The target was a bacterial 3-methyl-2-oxobutanoate hydroxymethyltransferase.

Target sequence: MKLLVIIFASTIFTSTFAQNQFSEADAHKVVNIFFEGFHKGDTLLMKSVMANAIIMQTAYTDKKGRPKLNSDDPNGFLSAIANRQADQKWDERLLDYKVEIDGNLAHVWTPYEFWFNENFSHCGANSFTLAKFDDGWKIIHLIDSRRKEGCK

Starting minibinder sequence: SSEEEKQLKELEEIADEMEALMKKLKSGDDGDDEEDIAEELADLSFDFMMKAFKLAANNPELKKKLQKMMKRVFNQ

Predicted structure:
Amino acid sequence: MKLLVIIFASTIFTSTFAQNQFSEADAHKVVNIFFEGFHKGDTLLMKSVMANAIIMQTAYTDKKGRPKLNSDDPNGFLSAIANRQADQKWDERLLDYKVEIDGNLAHVWTPYEFWFNENFSHCGANSFTLAKFDDGWKIIHLIDSRRKEGCK
Amino acid sequence: SSEEEKQLKELEEIADEMEALMKKLKSGDDGDDEEDIAEELADLSFDFMMKAFKLAANNPELKKKLQKMMKRVFNQ
């Protein structure tokens, strides 16, 4: 009795690589484009990596020590960036990037310092949630923390 | 609205604080560290700008008032 085994050598695929996957470097690039626009006052560049329904928020402690969450209007945020005075230098310095990617979802964590006209202002961390759209990866949620303590 | 009035009051308080700090830098008040004052002014300046343009974006009728307030704190 002969057992006939037809092996489909399909392919395995071990294909290492034909796939064009979204990488940590690609996630860095999305965040860096956003901040390039921020630093230059180029809101078209910023919008190129922002989802239309982006949520923007800041988590902070007020002067009375109470935790607060502020939700920003993206249009007001962009207007401030486009219309700041020519002698104002807004400088968000990203201190690190921590990236997690799962399919069409990514997250980028960036500790930061913010400097205004060469003077330290505050620090915190940015939390970027990214999602894949037909026309590229976009930021769907940006929330930052803001503090003046422990910023060294 | 009540929320708009609260936001405008907050901006005025920030502007008043900025003017007071700028006076301290000018007078050379020896009770204060110039670096600490400059850092506080940097933080207030950014906070003021973000809040002012957020309010103006949602309330175009306030643009001229907010522009005057910005001149008061940035062009003097």

All structures and binding outcomes described here were predicted by computation, and none was measured.

## Design 1: Ala38Pro, Ala42Gln, Phe46Arg, Phe53Ala

All four substitutions lay in binder helix 2. On the target, Ala38 had grazed Asn119, Ala42 had met Asn119 and Ser121, Phe46 had packed against Trp90, Phe114 and His122, and Phe53 had covered Ser79, Ala80 and Asn83. The prediction was of greatly weakened binding relative to the starting sequence, which remained the working design. No reliable pose emerged. A charge among aromatic rings and a proline within a helix were both plausible causes.

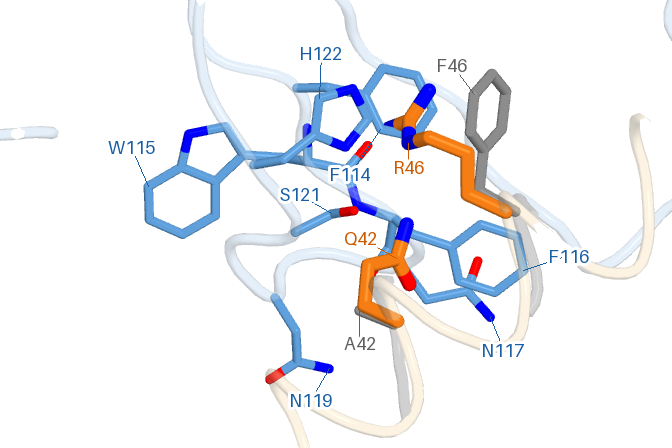
Phe46Arg and Ala42Gln overlaid on the earlier pose, with old side chains gray, new ones orange, and target residues, including Phe114, Asn119 and His122, blue. In every panel, a dashed line is a polar contact in that particular model; the text follows the consensus of the predictions, so the two can differ.

## Design 2: Ala42Pro, Phe46Met

Binder Ala42, beside target Asn119 and Ser121, became proline, and Phe46, against target Trp90, Phe114 and His122, became methionine. The pair was expected to leave binding about as it was, and was not kept. The pose differed, with Pro42 on target Trp90, Phe114 and Phe116, and Met46 on target Phe77, Ala80, Ile81 and Trp90. One nonpolar fit had apparently replaced another.

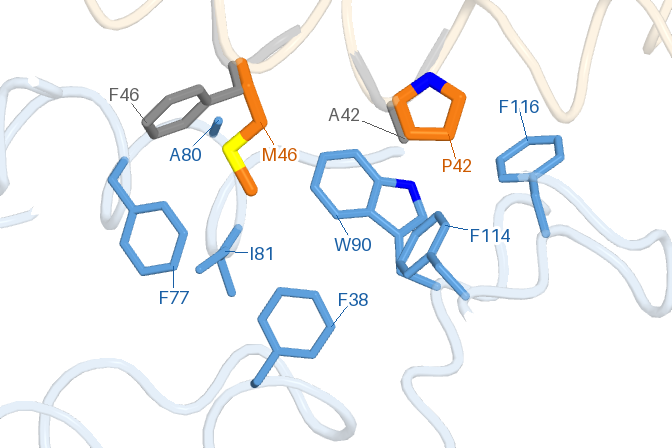
Phe46Met and Ala42Pro near target Phe77, Trp90 and Phe114, with the old binder overlaid on the new pose.

## Design 3: Glu40Phe, Asp43Glu

In helix 2, Glu40 had brushed target Lys148, while Asp43 had hydrogen-bonded to target Ser121 and His122. Once both substitutions were made, the predicted interaction was undermined, and they were discarded. The binder could not be placed reliably. Glutamate preserved the charge at position 43, but its extra length may have spoiled the hydrogen bonds; the new phenylalanine could also have contributed.

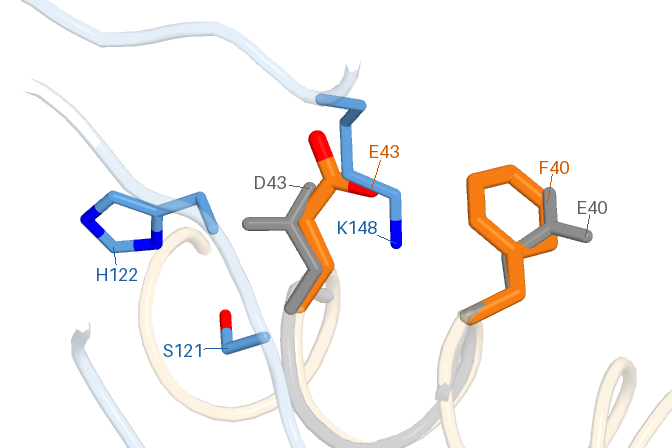
Asp43Glu and Glu40Phe with target Ser121, His122 and Lys148.

## Design 4: Lys71Asp

This substitution reversed a charge in helix 3, where Lys71 had made no lasting contact with the target. With aspartate installed, the design was predicted to be a superior binder and became the working design. Asp71 made no steady contact either, so the contacts did not explain the gain.

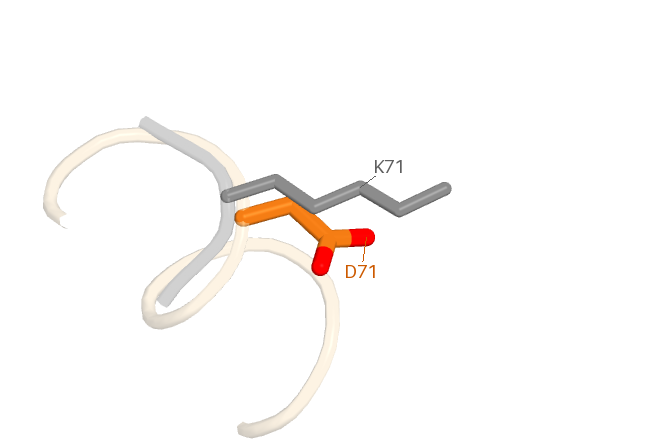
Lys71Asp, with no target residue close enough to be drawn.

## Design 5: Leu11Ile, Phe53Asn

Leu11 in helix 1 had lacked a steady target partner, whereas Phe53 in helix 2 had rested on target Ser79, Ala80 and Asn83. Modelled binding after these substitutions was better than that of the working design, and both were retained.

Asn53 still packed against target Ala80 and Asn83 and also hydrogen-bonded to their backbone. Binder Phe46 reached target Phe38, and binder Lys54 exchanged a hydrogen bond to the backbone of target Ser71 for a salt bridge with Asp72. An amide probably suited this accessible backbone better than a phenyl ring, although its effect was not isolated.

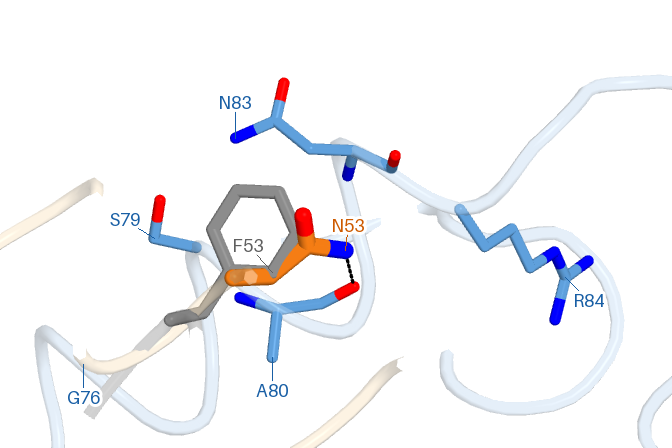
Phe53Asn with target Ser79, Ala80 and Asn83.

## Design 6: Glu40Tyr, Met49Lys

On helix 2, Glu40 had scarcely reached target Lys148, while Met49 had lain against target Arg84, Gln88 and Trp90. Judged against the working design, the variant's predicted hold was far looser, and it was dropped. No dependable complex was found. Lysine may have been unwelcome beside a positive arginine and a largely nonpolar ring, though the tyrosine could have shared responsibility.

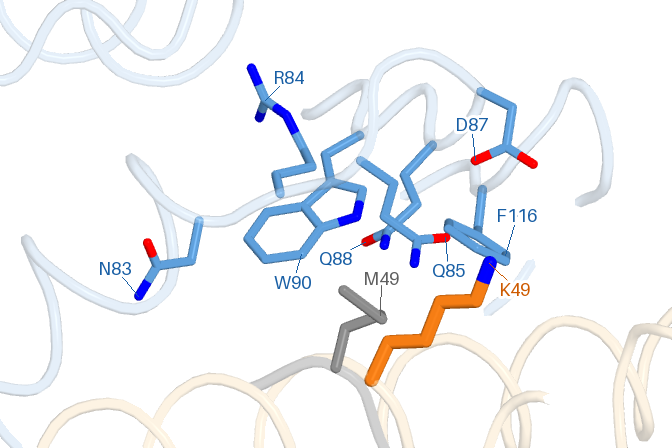
Met49Lys with target Arg84, Gln88 and Trp90.

## Design 7: Asp43His, Gln67Glu, Phe74Tyr, Asn75Asp

Binder Asp43 had bonded to target Ser121 and His122 and by now formed a salt bridge with Arg146. In helix 3, Gln67 had grazed target Gln85, Phe74 had met target Gln85 and Phe116, and Asn75 had lacked a steady partner. The computed outcome was much weaker binding than in the working design, and nothing was retained. The pose was unresolved. Losing the carboxylate that paired with target Arg146 was one likely cause among several.

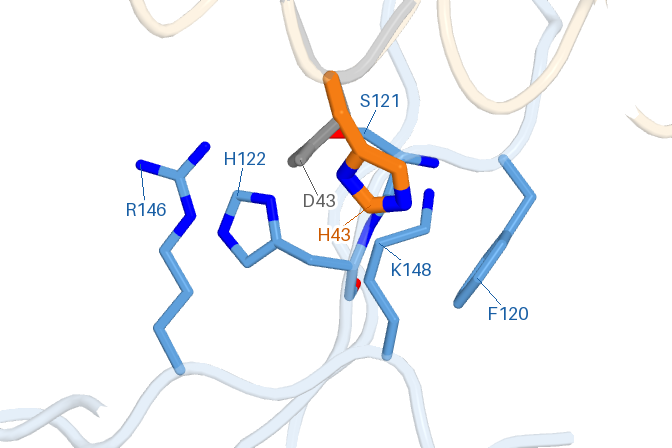
Asp43His overlaid on the earlier pose, near target Ser121, His122 and Arg146.

## Design 8: Glu34Ala, Met70Ile

Glu34 in helix 2 had made no stable target contact, and Met70 in helix 3 had only brushed target Gln85. The substitutions were expected to improve binding and were carried forward. Ile70 packed against Gln85, although binder Phe46, Met49 and Phe74 lost target Phe38, Arg84 and Gln85, respectively. Either the closer fit of isoleucine or alanine's preference for helices could have helped.

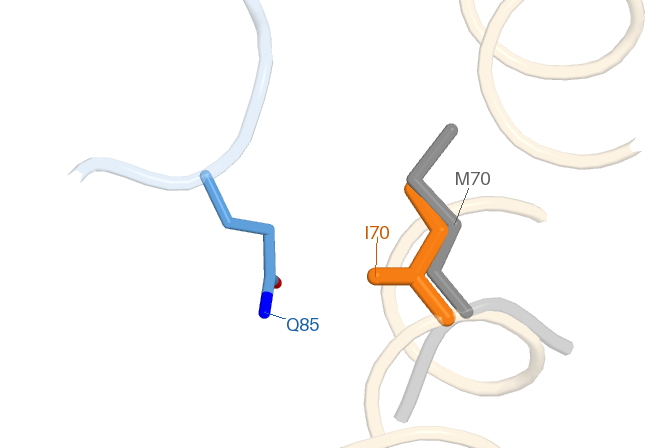
Met70Ile with target Gln85.

## Design 9: Asp33Asn

Asp33 in helix 2 had no persistent target partner. Once it became asparagine, the modelled interaction was essentially preserved, and the working design stayed as it was. Asn33 likewise found no partner, suggesting that this charge mattered little.

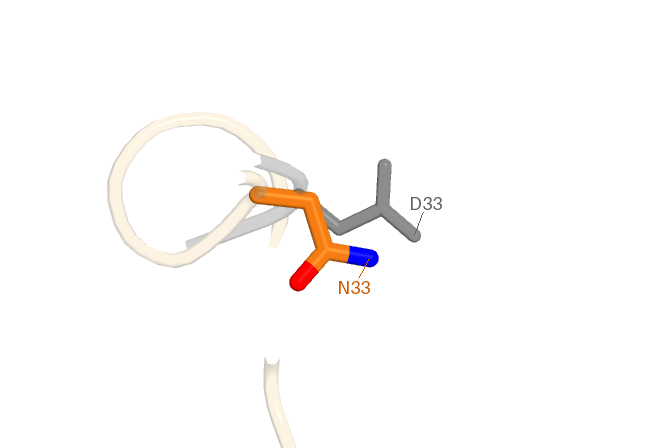
Asp33Asn, with no target residue near enough to show.

## Design 10: Glu39Gln, Ala42Phe

In helix 2, Glu39 had rested on target Phe120 and paired with Lys152, while Ala42 had sat against target Asn119 and Ser121. With both substitutions installed, the design was predicted to be a far inferior binder and was set aside. It had no convincing pose. The ring was probably too bulky for the site, and neutral glutamine could not maintain the salt bridge.

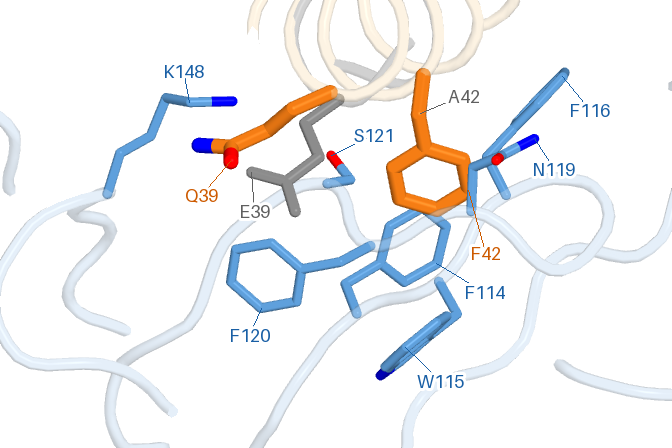
Ala42Phe and Glu39Gln overlaid on the earlier pose, near target Asn119, Phe120 and Ser121.

## Design 11: Ile70Val, Phe74Tyr

From helix 3, Ile70 had contacted target Gln85, and Phe74 target Phe116. Predicted binding after these conservative substitutions was worse than that of the working design, so neither was kept. Val70 still met Gln85, but Tyr74 only skimmed target Gln88 and Phe116. The added hydroxyl may have disturbed the aromatic packing, though a cost from the smaller valine was not excluded.

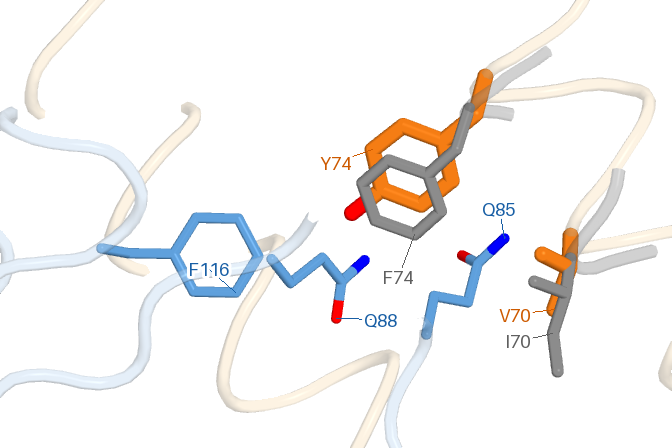
Phe74Tyr and Ile70Val with target Gln85, Gln88 and Phe116.

## Design 12: Met49Val

Binder Met49 had extended across target Gln85, Gln88 and Trp90. Compared with the working design, the valine variant had a looser computed hold and was rejected. Val49 retained only Gln88, while binder Phe46 lost target His122 and gained Phe38 and Phe116. The short, branched side chain apparently lacked the reach of methionine.

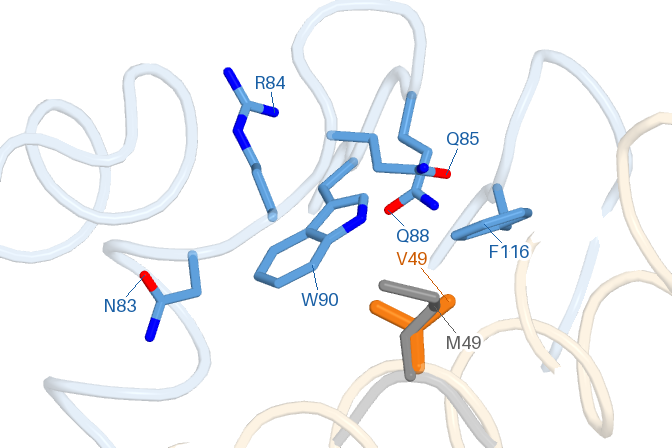
Met49Val with target Gln85, Gln88 and Trp90.

## Design 13: Glu17Asp, Ala42Leu

Glu17 in helix 1 had formed a salt bridge with target Lys63, and Ala42 in helix 2 had abutted target Asn119 and Ser121. Binding was predicted to be greatly weakened relative to the working design, which was left unchanged. No trustworthy placement emerged. Crowding at position 42 again seemed likely, although shortening residue 17 might also have broken its salt bridge.

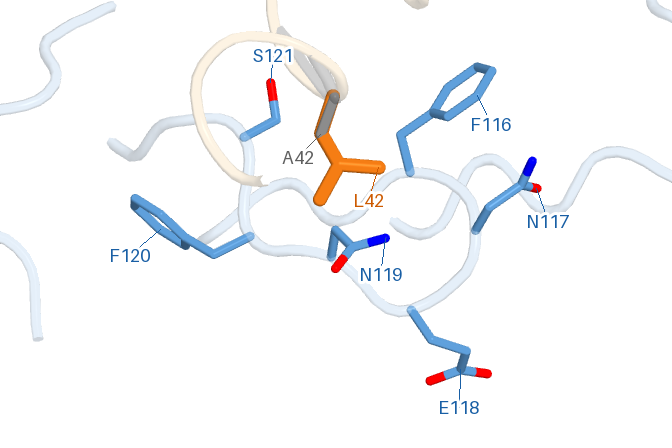
Ala42Leu overlaid on the earlier pose, near target Phe116, Asn119 and Ser121.

## Design 14: Ile14Met, Ala38Arg, Ala57Gly, Met69Leu

Ile14 in helix 1 and Met69 in helix 3 had lacked steady target contacts. Ala38 in helix 2 had grazed target Asn119, and Ala57, in a loop, target Ser79. Together the substitutions were expected to improve binding, and they entered the working design.

The backbones of binder Gly57 and Asn53 gained hydrogen bonds to target Asn83, and binder Phe46 and Met49 now met target Phe116. Arg38 remained marginal, while Met14 and Leu69 found no stable partner. Glycine's flexibility may have let the loop approach the target, but no substitution could be credited alone.

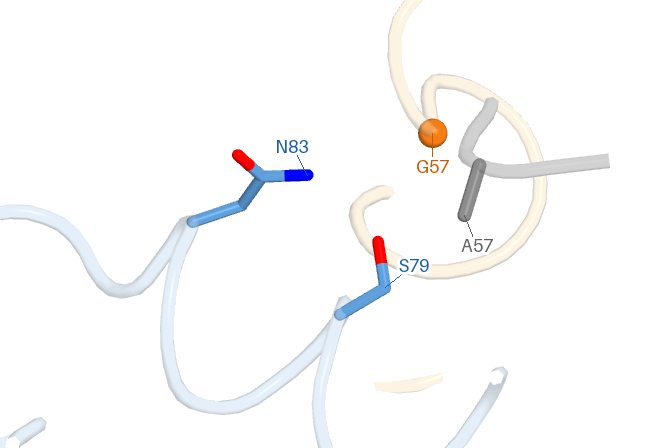
Ala57Gly with target Ser79 and Asn83.

## Design 15: Asp43Ser, Met49Val

Binder Asp43 had engaged target Ser121, His122 and Arg146, and Met49 had spanned target Gln85, Gln88, Trp90 and Phe116. Once both were shortened, the predicted interaction was undermined, and the variant was discarded. Ser43 touched Ser121 without the former hydrogen bonds or salt bridge, Val49 kept only Phe116, and binder Phe46 lost target His122. Lost charge and lost reach probably both mattered.

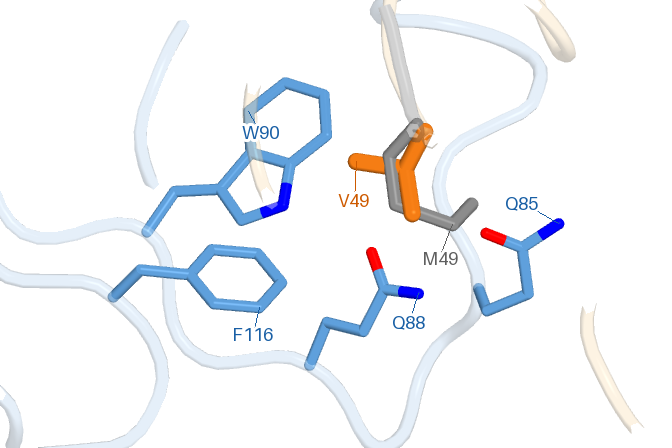
Met49Val with target Gln85, Gln88, Trp90 and Phe116.

## Design 16: Arg38Tyr, Asp43Glu, Ser45Asp, Ile70Arg

Binder Arg38 had brushed target Asn119, and Asp43 had bonded to target Ser121, His122 and Arg146. Ser45 had rested on target Phe116, and Ile70 on target Gln85. With all four replaced, the design was computed to be a much poorer binder and was not adopted.

Glu43 formed salt bridges with target Arg146 and Lys148 but no hydrogen bond to His122. Asp45 stayed on target Phe116, Tyr38 had no steady partner, and Arg70 merely grazed target Asn117. Binder Phe46 lost target His122, and Met49 lost target Trp90 and Phe116, suggesting that added charge pairing could not compensate for disrupted packing.

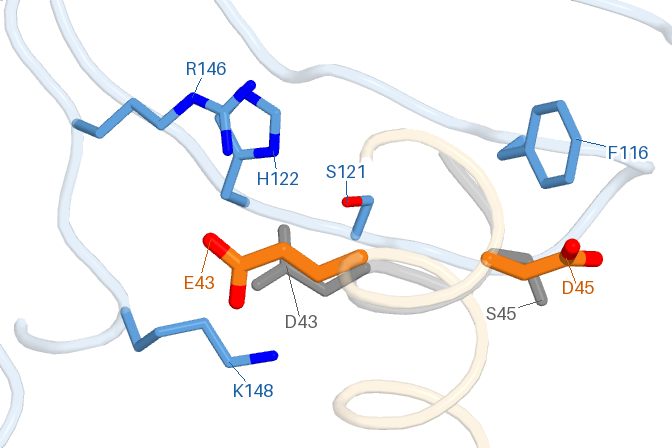
Asp43Glu and Ser45Asp with target Phe116, Ser121, Arg146 and Lys148.

## Design 17: Met50Phe

Met50 in helix 2 had packed against target Phe77, Ala80 and Trp90. Predicted binding after the substitution was on par with that of the working design, so methionine stayed. Phe50 kept the same partners, although binder Ile70 lost target Gln85. This nonpolar patch seemed to accept either large hydrophobic side chain.

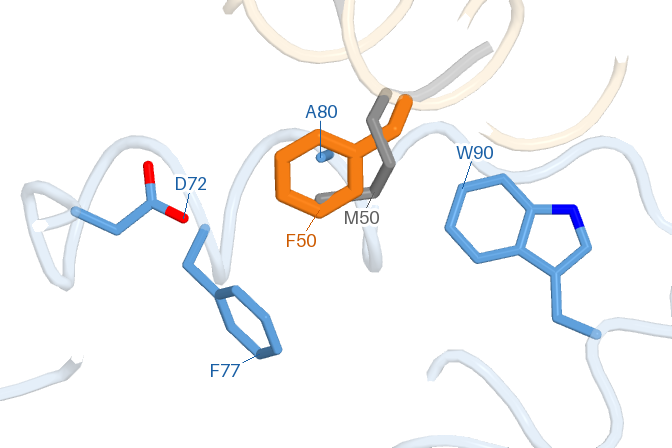
Met50Phe with target Phe77, Ala80 and Trp90.

## Design 18: Ala42Gly, Gln67Arg

Binder Ala42 had fitted against target Asn119 and Ser121, and Gln67 in helix 3 had hydrogen-bonded to target Gln85. Judged against the working design, the variant's modelled hold was far looser, and it was dropped.

The pose shifted, leaving Gly42 in faint contact with target Phe114, Phe116 and Ser121, and Arg67 without a steady partner. Binder Arg38 and Glu39 settled against target Asn119 and Ser121, but the salt bridges to target Lys152 and Arg146 disappeared. Alanine's methyl group may have steadied and seated the helix, although the lost bond to Gln85 could also have mattered.

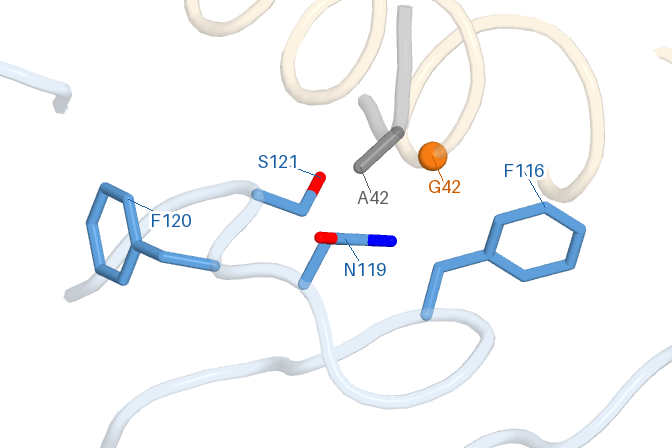
Ala42Gly with target Phe116, Asn119 and Ser121.

## Design 19: Phe46His

Binder Phe46 had nestled among target Trp90, Phe114, Phe116 and His122. The prediction for histidine was of greatly weakened binding relative to the working design, and phenylalanine was retained. No reliable pose remained. A smaller, more polar ring apparently could not satisfy this largely hydrophobic site.

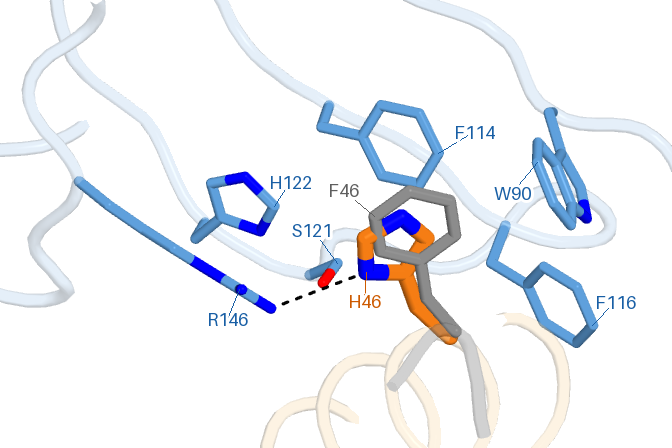
Phe46His with target Trp90, Phe114, Phe116 and His122.

## The resulting design and the target's preferences

Design 14 was the best overall, with a confidently modelled interface and far better predicted binding than the start. It carried Leu11Ile, Ile14Met, Glu34Ala, Ala38Arg, Phe53Asn, Ala57Gly, Met69Leu, Met70Ile and Lys71Asp.

Final sequence: SSEEEKQLKEIEEMADEMEALMKKLKSGDDGDDAEDIREELADLSFDFMMKANKLAGNNPELKKKLQKLIDRVFNQ

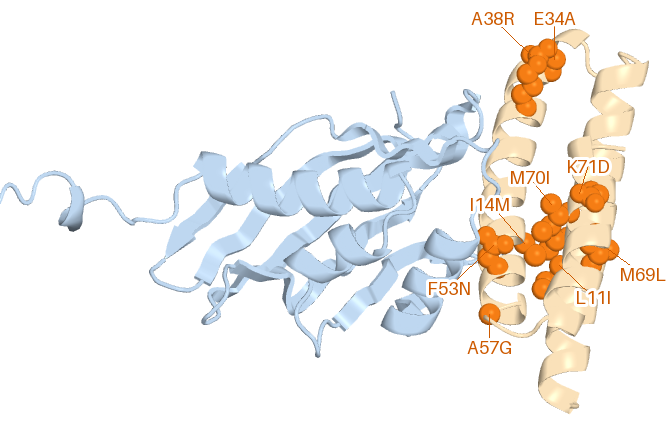
The final complex, with the target pale blue, the binder pale orange, and side chains that differ from the start as orange spheres.

The predictions favored a hydrophobic face on binder helix 2, set against the target surface around Trp90. Phenylalanine suited position 46, long and flexible methionine suited 49, and either served at 50. Histidine at 46 and valine at 49 were each unfavorable alone. Position 42 appeared to need alanine, since glutamine, leucine, phenylalanine and glycine all accompanied large losses, always alongside other substitutions. Proline was tolerated there together with Met46, in a different pose.

Around this core, the predictions favored binder Asp43 and Asp47 opposite target Arg146, Glu39 opposite target Lys152, and Lys54 opposite target Asp72. Every design that replaced Asp43, even with glutamate, fared worse, although none changed it alone. At the edges, the preferred combination placed binder Asn53 and Gly57 against target Asn83, Gln67 and Ile70 against target Gln85, and Phe74 against target Phe116. Overall, the models favored refining these edges and keeping Asp71, while avoiding polar side chains in the hydrophobic core and bulk at position 42.